A phenylalanine on a loop of the host attachment protein from an unclassified Shimia was the most distinctive residue of the site, which also took in the protein's N-terminal stretch and nearby charged side chains. The starting design, a 64-residue helical minibinder, faced this surface with its second and third helices. All structures and outcomes here were computed, and none was measured.

Target sequence: MGIVSKGTWVVVADGEKALFFKNVATAFDPKFRLISSLTSQHRNLQATTDRPGRRTDGGPGQKSAMEQTDTQRIALKRFAQDLADRLLQQERRGSFPKLVIVAAPQLMGTLRNQLHKSVLSKVIAQIDKTLTNHSAERLDKVLKSELVSV

Starting binder sequence: SPVEMKRQRIIREIRRLIREAERKSPRILRKLRKVLRFMKTASEEYFDDAEEYLEKLERQLDAL

Folding the sequences together gives this model.
Amino acid sequence: MGIVSKGTWVVVADGEKALFFKNVATAFDPKFRLISSLTSQHRNLQATTDRPGRRTDGGPGQKSAMEQTDTQRIALKRFAQDLADRLLQQERRGSFPKLVIVAAPQLMGTLRNQLHKSVLSKVIAQIDKTLTNHSAERLDKVLKSELVSV
Amino acid sequence: SPVEMKRQRIIREIRRLIREAERKSPRILRKLRKVLRFMKTASEEYFDDAEEYLEKLERQLDAL
Repeated sequence: MGIVSKGTWVVVADGEKALFFKNVATAFDPKFRLISSLTSQHRNLQATTDRPGRRTDGGPGQKSAMEQTDTQRIALKRFAQDLADRLLQQERRGSFPKLVIVAAPQLMGTLRNQLHKSVLSKVIAQIDKTLTNHSAERLDKVLKSELVSV
Repeated sequence: SPVEMKRQRIIREIRRLIREAERKSPRILRKLRKVLRFMKTASEEYFDDAEEYLEKLERQLDAL
């Protein structure tokens, strides 16, 4: 027996994209339909994509592991903000009465800090999993397994 | 109360369908028994979903 009523949204996200599903059927026999998506415009860009300026011998083109981690963290924060903004926009339009968030653990933590309280009040479950590598058809089956309860 | 009256109306419908399913389909009977158990304590937010699902199950029974 599922707990996700008709009209509930499920966001399946990682640091690069978010897939928005809606239960278009009942809580007892859910069917999750992909209704939209959001792709990051803040992907990790190589630090060395700059045009070369003057260089001395052995030009410094590579970032340290710490600098790469900082760049990825900044991109993650920016995408989380874009996702939070999209969810707030949709919440204000009345698009979902309830929301489930399925996201990679790093994204989930950042996203939770950026979600408006009105959106948070509609979140009924948070699942710290990266499921964005599945097709929409496969995700319907996976979400039924993750979200159905008795 | 209005909520409890609606709950009891849904429960009566489930019991009616259970009697039909006992003759026609063990699979649908199991689904109806689960909905019945859920409806005894369910929040009213699930009542519309329950009614829609019961209509689907009734159509399946009628087709047998």

Each mutant was made from the running best, initially the starting design, and compared with it. All substitutions were in the binder.

## Mutant 1

In Lys34His + Phe38Leu + Asp49Pro + Glu52Lys, Lys34 had no steady contact, Phe38 had leaned on target Phe28, Asp49 had hydrogen-bonded to the backbone of target Lys6 and Ala27, and Glu52 had formed a salt bridge with target Lys6. The modelled interaction got much weaker, and no reliable pose emerged. Proline probably disrupted helix 3, while the new lysine would have faced a like charge.

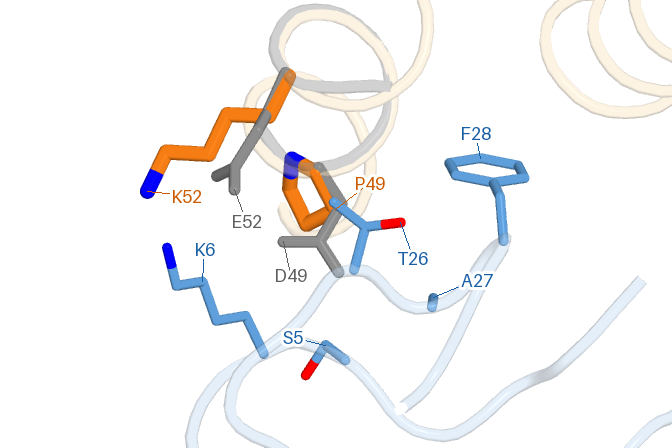
Asp49Pro and Glu52Lys, overlaid on the earlier pose near target Lys6, Thr26, Ala27 and Phe28, with old side chains gray, new ones orange and target residues blue. In every panel, a dashed line is a polar contact in that particular model; some don't hold up in repeat predictions, and the text doesn't count them.

## Mutant 2

Glu52Asp + Tyr53Met shortened the partner of target Lys6 and replaced a ring lying against target Thr26, Phe28 and Asp29. This mutant came out far behind in the prediction, its placement uncertain. Aspartate may have lacked the reach, or methionine the flat packing face.

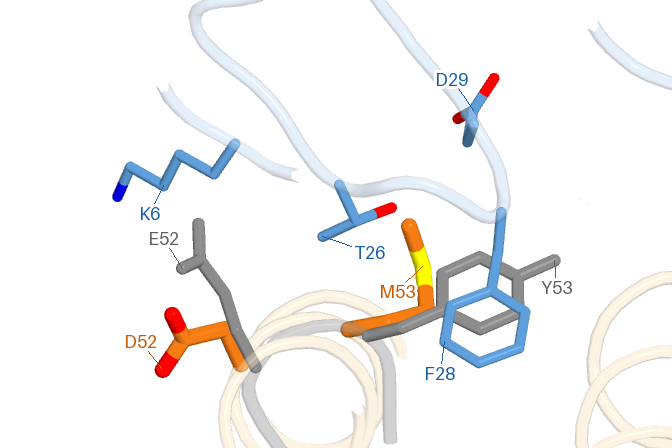
Tyr53Met and Glu52Asp beside target Lys6, Thr26, Phe28 and Asp29.

## Mutant 3

Glu45Asp + Tyr46Leu + Glu52Asp + Lys56Asp altered the salt bridges from binder positions 45, 52 and 56 to target Lys98, Lys6 and Asp29, respectively, and the ring covering target Ile3, Ser5 and Ala27. It ranked much worse and could not be docked reliably. Repulsion between binder Asp56 and target Asp29 was one plausible cause, and loss of the ring another.

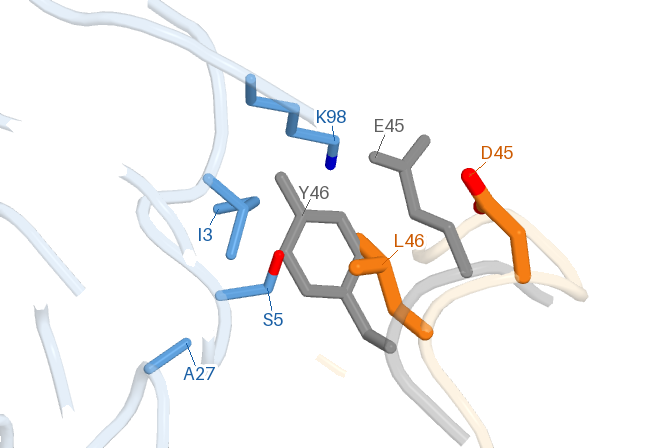
Tyr46Leu and Glu45Asp near target Ile3, Ser5, Ala27 and Lys98.

## Mutant 4

Phe38Trp + Glu45Asp + Tyr46Gly + Glu52Arg changed the rings touching target Phe28 and Ile3 and the acids paired with target Lys98 and Lys6. The predicted interaction weakened sharply, leaving no trustworthy pose. Glycine would have stripped away packing surface and loosened the helix, and arginine may have repelled target Lys6.

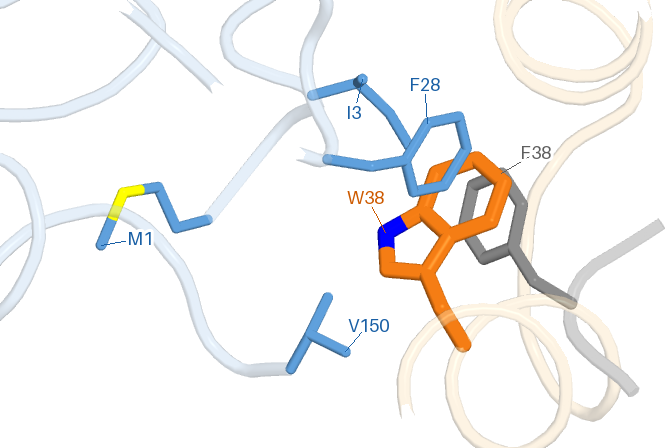
Phe38Trp among target Met1, Ile3, Phe28 and Val150.

## Mutant 5

Asp49Glu + Tyr53Lys lengthened the acid bonded to the target backbone and removed a ring beside target Phe28. The pair fell far behind in the prediction, with no settled binding mode. Backbone hydrogen bonds demand precise geometry, so even one extra methylene may have mattered, as may the missing ring.

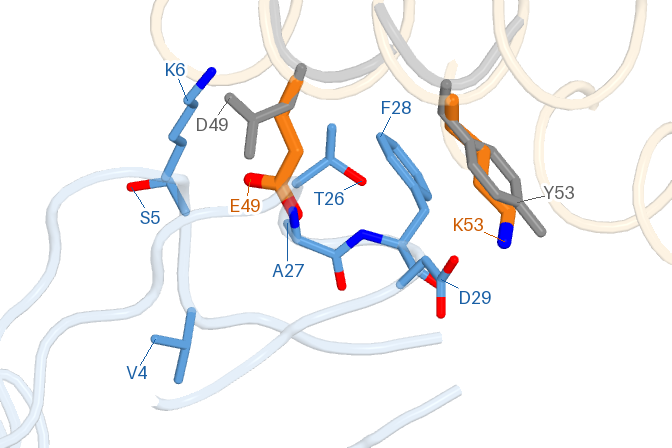
Asp49Glu and Tyr53Lys, overlaid on the earlier pose near target Lys6, Ala27, Phe28 and Asp29.

## Mutant 6

Ala50Leu + Glu52Met enlarged a small residue touching target Phe28 and removed the charge opposite target Lys6. A much worse ranking followed, and the pose was unresolved. Leucine probably crowded the target's ring, and methionine could not form a salt bridge.

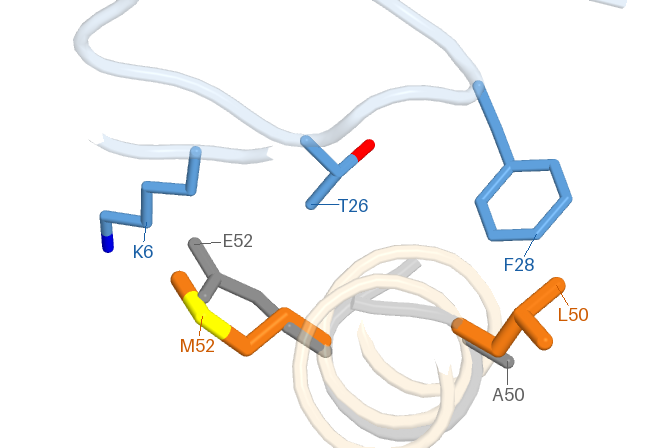
Glu52Met and Ala50Leu, overlaid on the earlier pose near target Lys6, Thr26 and Phe28.

## Mutant 7

Lys34Leu + Ala50Val changed a lysine without a steady partner and the alanine against target Phe28. The modelled interaction became far weaker, with no dependable placement. Even valine may have been too bulky at position 50, although Lys34Leu could have contributed.

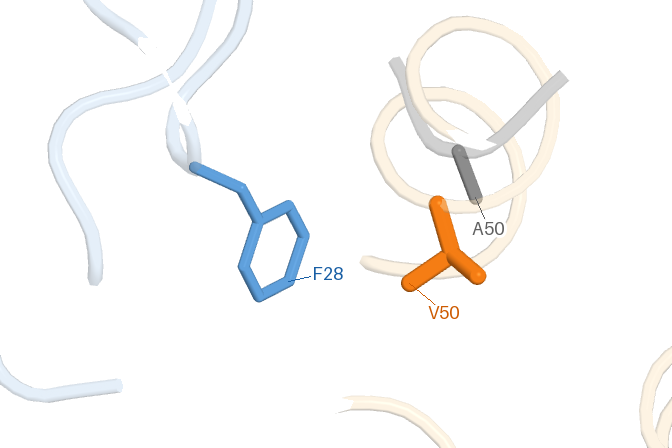
Ala50Val beside target Phe28.

## Mutant 8

Glu52Gln + Lys56Arg replaced the salt-bridge partners of target Lys6 and Asp29. In the prediction this mutant came out well behind, lacking a credible pose. Glutamine kept roughly the shape of glutamate, which suggested that charge mattered there, but arginine might also have fitted poorly.

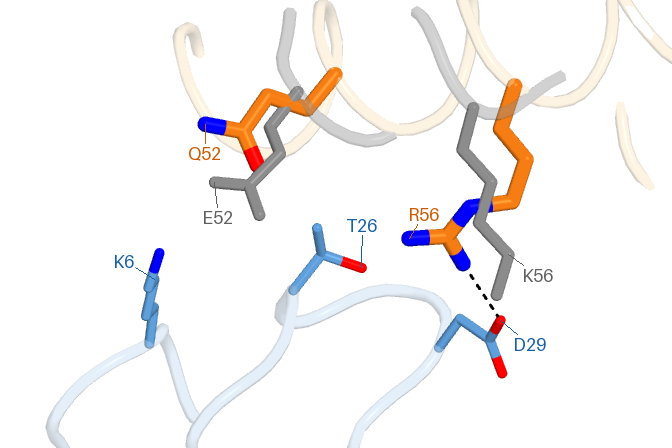
Glu52Gln and Lys56Arg near target Lys6, Thr26 and Asp29.

## Mutant 9

Tyr46Glu + Glu52Asp exchanged the ring over target Ile3, Ser5 and Ala27 for an acid and shortened the partner of target Lys6. It ranked far worse, and its position on the target was uncertain. A carboxylate probably suited this largely nonpolar patch poorly, and the shorter acid may have added to the cost.

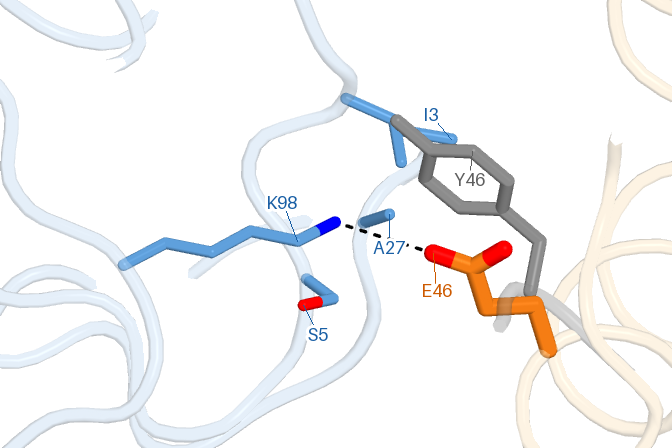
Tyr46Glu near target Ile3, Ser5, Ala27 and Lys98.

## Mutant 10

Lys6Arg + Glu20Val changed two residues of binder helix 1, neither in steady contact with the target. The modelled interaction got stronger, and this mutant became the running best. The new side chains also stayed clear of the target, though binder Asp49 gained packing against target Ala27. The contacts offered no clear explanation.

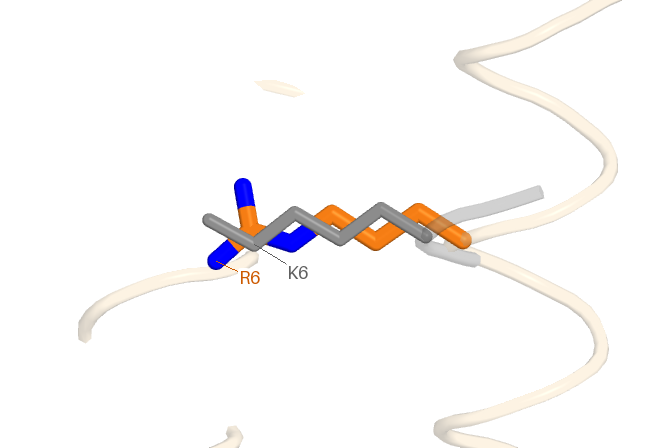
Binder Lys6Arg, with no target residue close enough to be drawn.

## Mutant 11

Lys34Arg + Tyr46Phe came next. In the running best, binder Lys34 rested against target Val150, and binder Tyr46 hydrogen-bonded to the backbone of target Ile3 while covering target Ile3, Ser5 and Ala27. The mutant came out ahead in the prediction, and both substitutions were carried forward. Binder Arg34 bonded to the backbone of target Phe28, and Phe46 kept the packing without the hydrogen bond. The ring therefore seemed more important than the hydroxyl, although neither substitution could be credited alone.

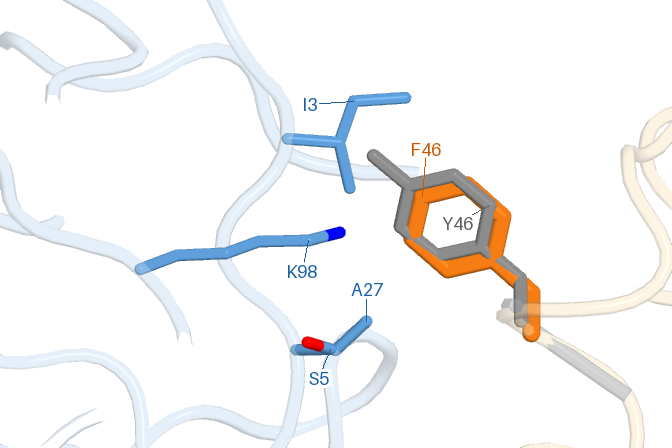
Tyr46Phe near target Ile3, Ser5, Ala27 and Lys98.

## Mutant 12

Asp49Phe + Tyr53Gln replaced the acid bonded to the backbone of target Lys6 and Ala27 and the ring against target Phe28 and Asp29. The ranking was much worse, with no reliable pose. Phenylalanine could not accept those hydrogen bonds, and glutamine probably packed less well than tyrosine.

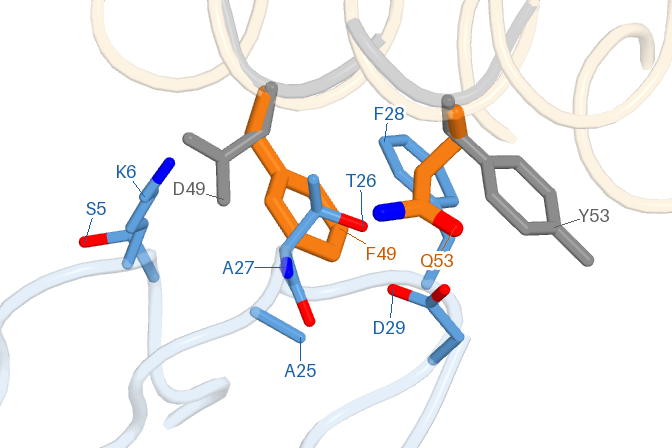
Asp49Phe and Tyr53Gln, overlaid on the earlier pose near target Lys6, Ala27, Phe28 and Asp29.

## Mutant 13

Val35Ile + Asp49Ser + Ala50Met + Tyr53Lys changed four residues that all touched target Phe28, including the backbone-bonding aspartate. The predicted interaction got far weaker, and no convincing placement remained. The pocket around the target's ring was probably distorted, and serine may have been too short to reach the backbone.

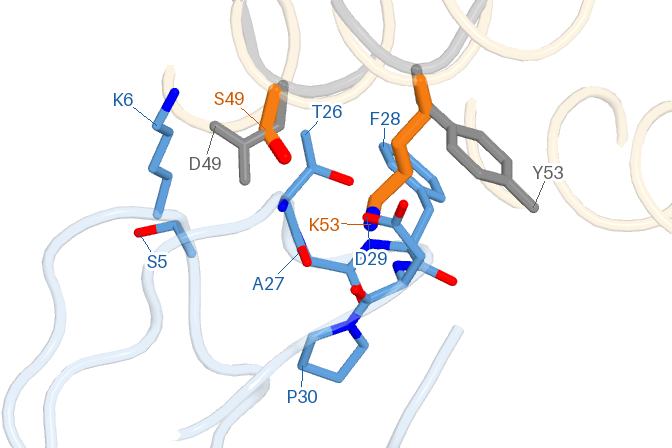
Asp49Ser and Tyr53Lys, overlaid on the earlier pose near target Lys6, Ala27, Phe28 and Asp29.

## Mutant 14

Phe38Tyr + Phe46Tyr added hydroxyls to the ring touching target Ile3 and Phe28 and to the ring covering target Ile3, Ser5 and Ala27. The mutant finished far behind in the prediction. Both rings nevertheless kept their partners, and binder Tyr46 regained its hydrogen bond to target Ile3, so the contacts did not explain the drop. Since earlier designs had accommodated Tyr46, a hydroxyl in the nonpolar surroundings of position 38 was a reasonable, unproven suspect.

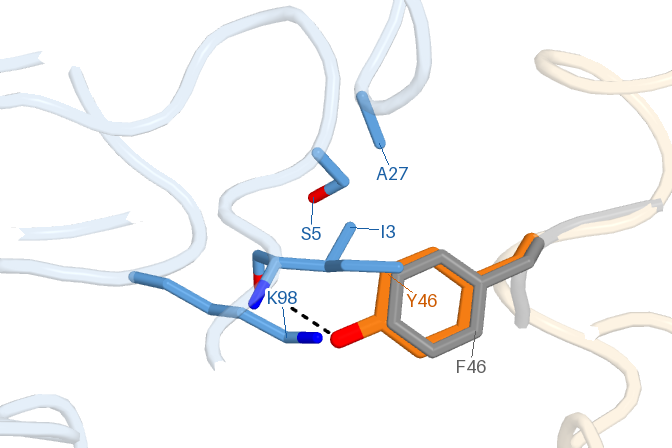
Phe46Tyr near target Ile3, Ser5, Ala27 and Lys98.

## Mutant 15

In Ile11Leu + Arg34Lys + Arg37Glu + Glu45Asp, Ile11 and Arg37 had no steady contacts, Arg34 had bonded to the backbone of target Phe28, and Glu45 had paired with target Lys98. This mutant ranked better and became the running best. The restored binder Lys34 lay against target Met1 and Val150, while binder Asp45 kept the salt bridge and also packed against target Lys98. Positions 11 and 37 still made no steady contact. Closer packing may have helped, though no substitution was isolated. Glu45Asp had also appeared in mutants 3 and 4, whose losses thus probably arose from their other substitutions.

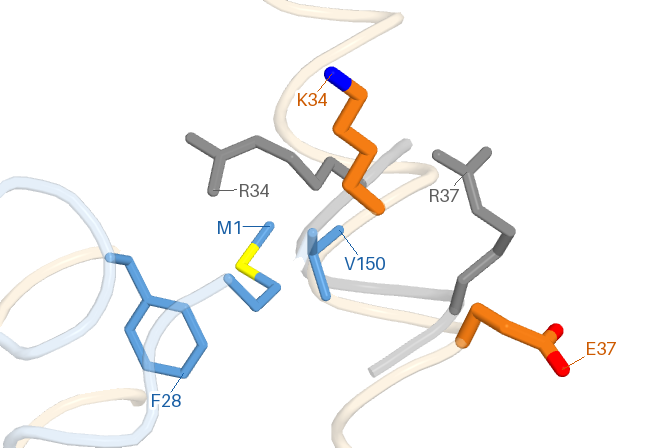
Arg34Lys and Arg37Glu, shown with target Met1, Phe28 and Val150.

## Mutant 16

Asp45Ser + Glu52Phe removed the acids paired with target Lys98 and Lys6. The modelled interaction weakened greatly, and the binder had no well-defined pose. Leaving both target lysines without their counter-charges was the likely reason.

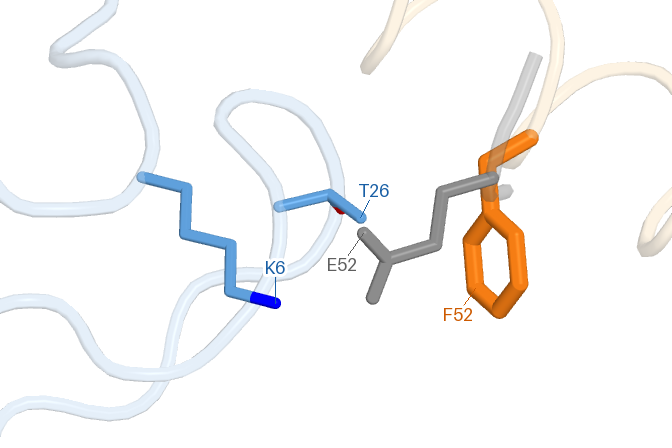
Glu52Phe beside target Lys6 and Thr26.

## The final design

Mutant 15 was the best overall, ranking far better than the start, with a confidently predicted interface. It carried Lys6Arg + Ile11Leu + Glu20Val + Arg37Glu + Glu45Asp + Tyr46Phe.

Final binder sequence: SPVEMRRQRILREIRRLIRVAERKSPRILRKLRKVLEFMKTASEDFFDDAEEYLEKLERQLDAL

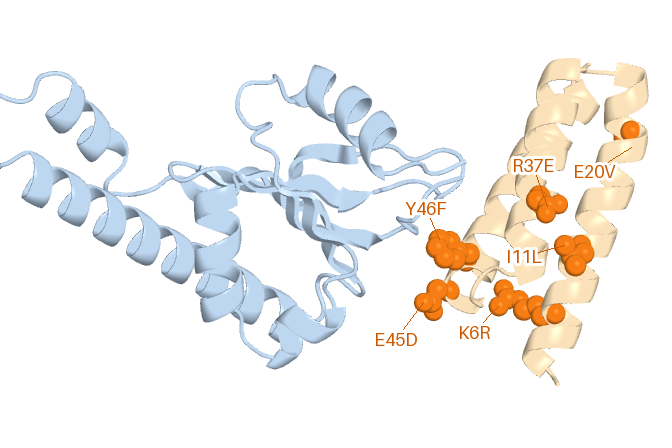
The final complex, with the target pale blue, the binder pale orange and side chains that differ from the start as orange spheres.

The predictions favored enclosing target Phe28 with binder Val35, Phe38, a small Ala50 and an aromatic Tyr53. They favored a short acid at binder position 49 for the backbone of target Lys6 and Ala27, and an aromatic ring at 46, phenylalanine in the best design, over target Ile3, Ser5 and Ala27. Complementary charges completed the interface: binder Asp45 opposite target Lys98, Glu52 opposite target Lys6, and Lys56 opposite target Asp29. Binder position 34 accommodated lysine or arginine.

Because substitutions always came in groups, the individual preferences remain inferences. The predictions argued against enlarging binder Ala50, replacing Asp49, Glu52 or Phe38, losing the rings at 46 and 53, and placing like charges face to face.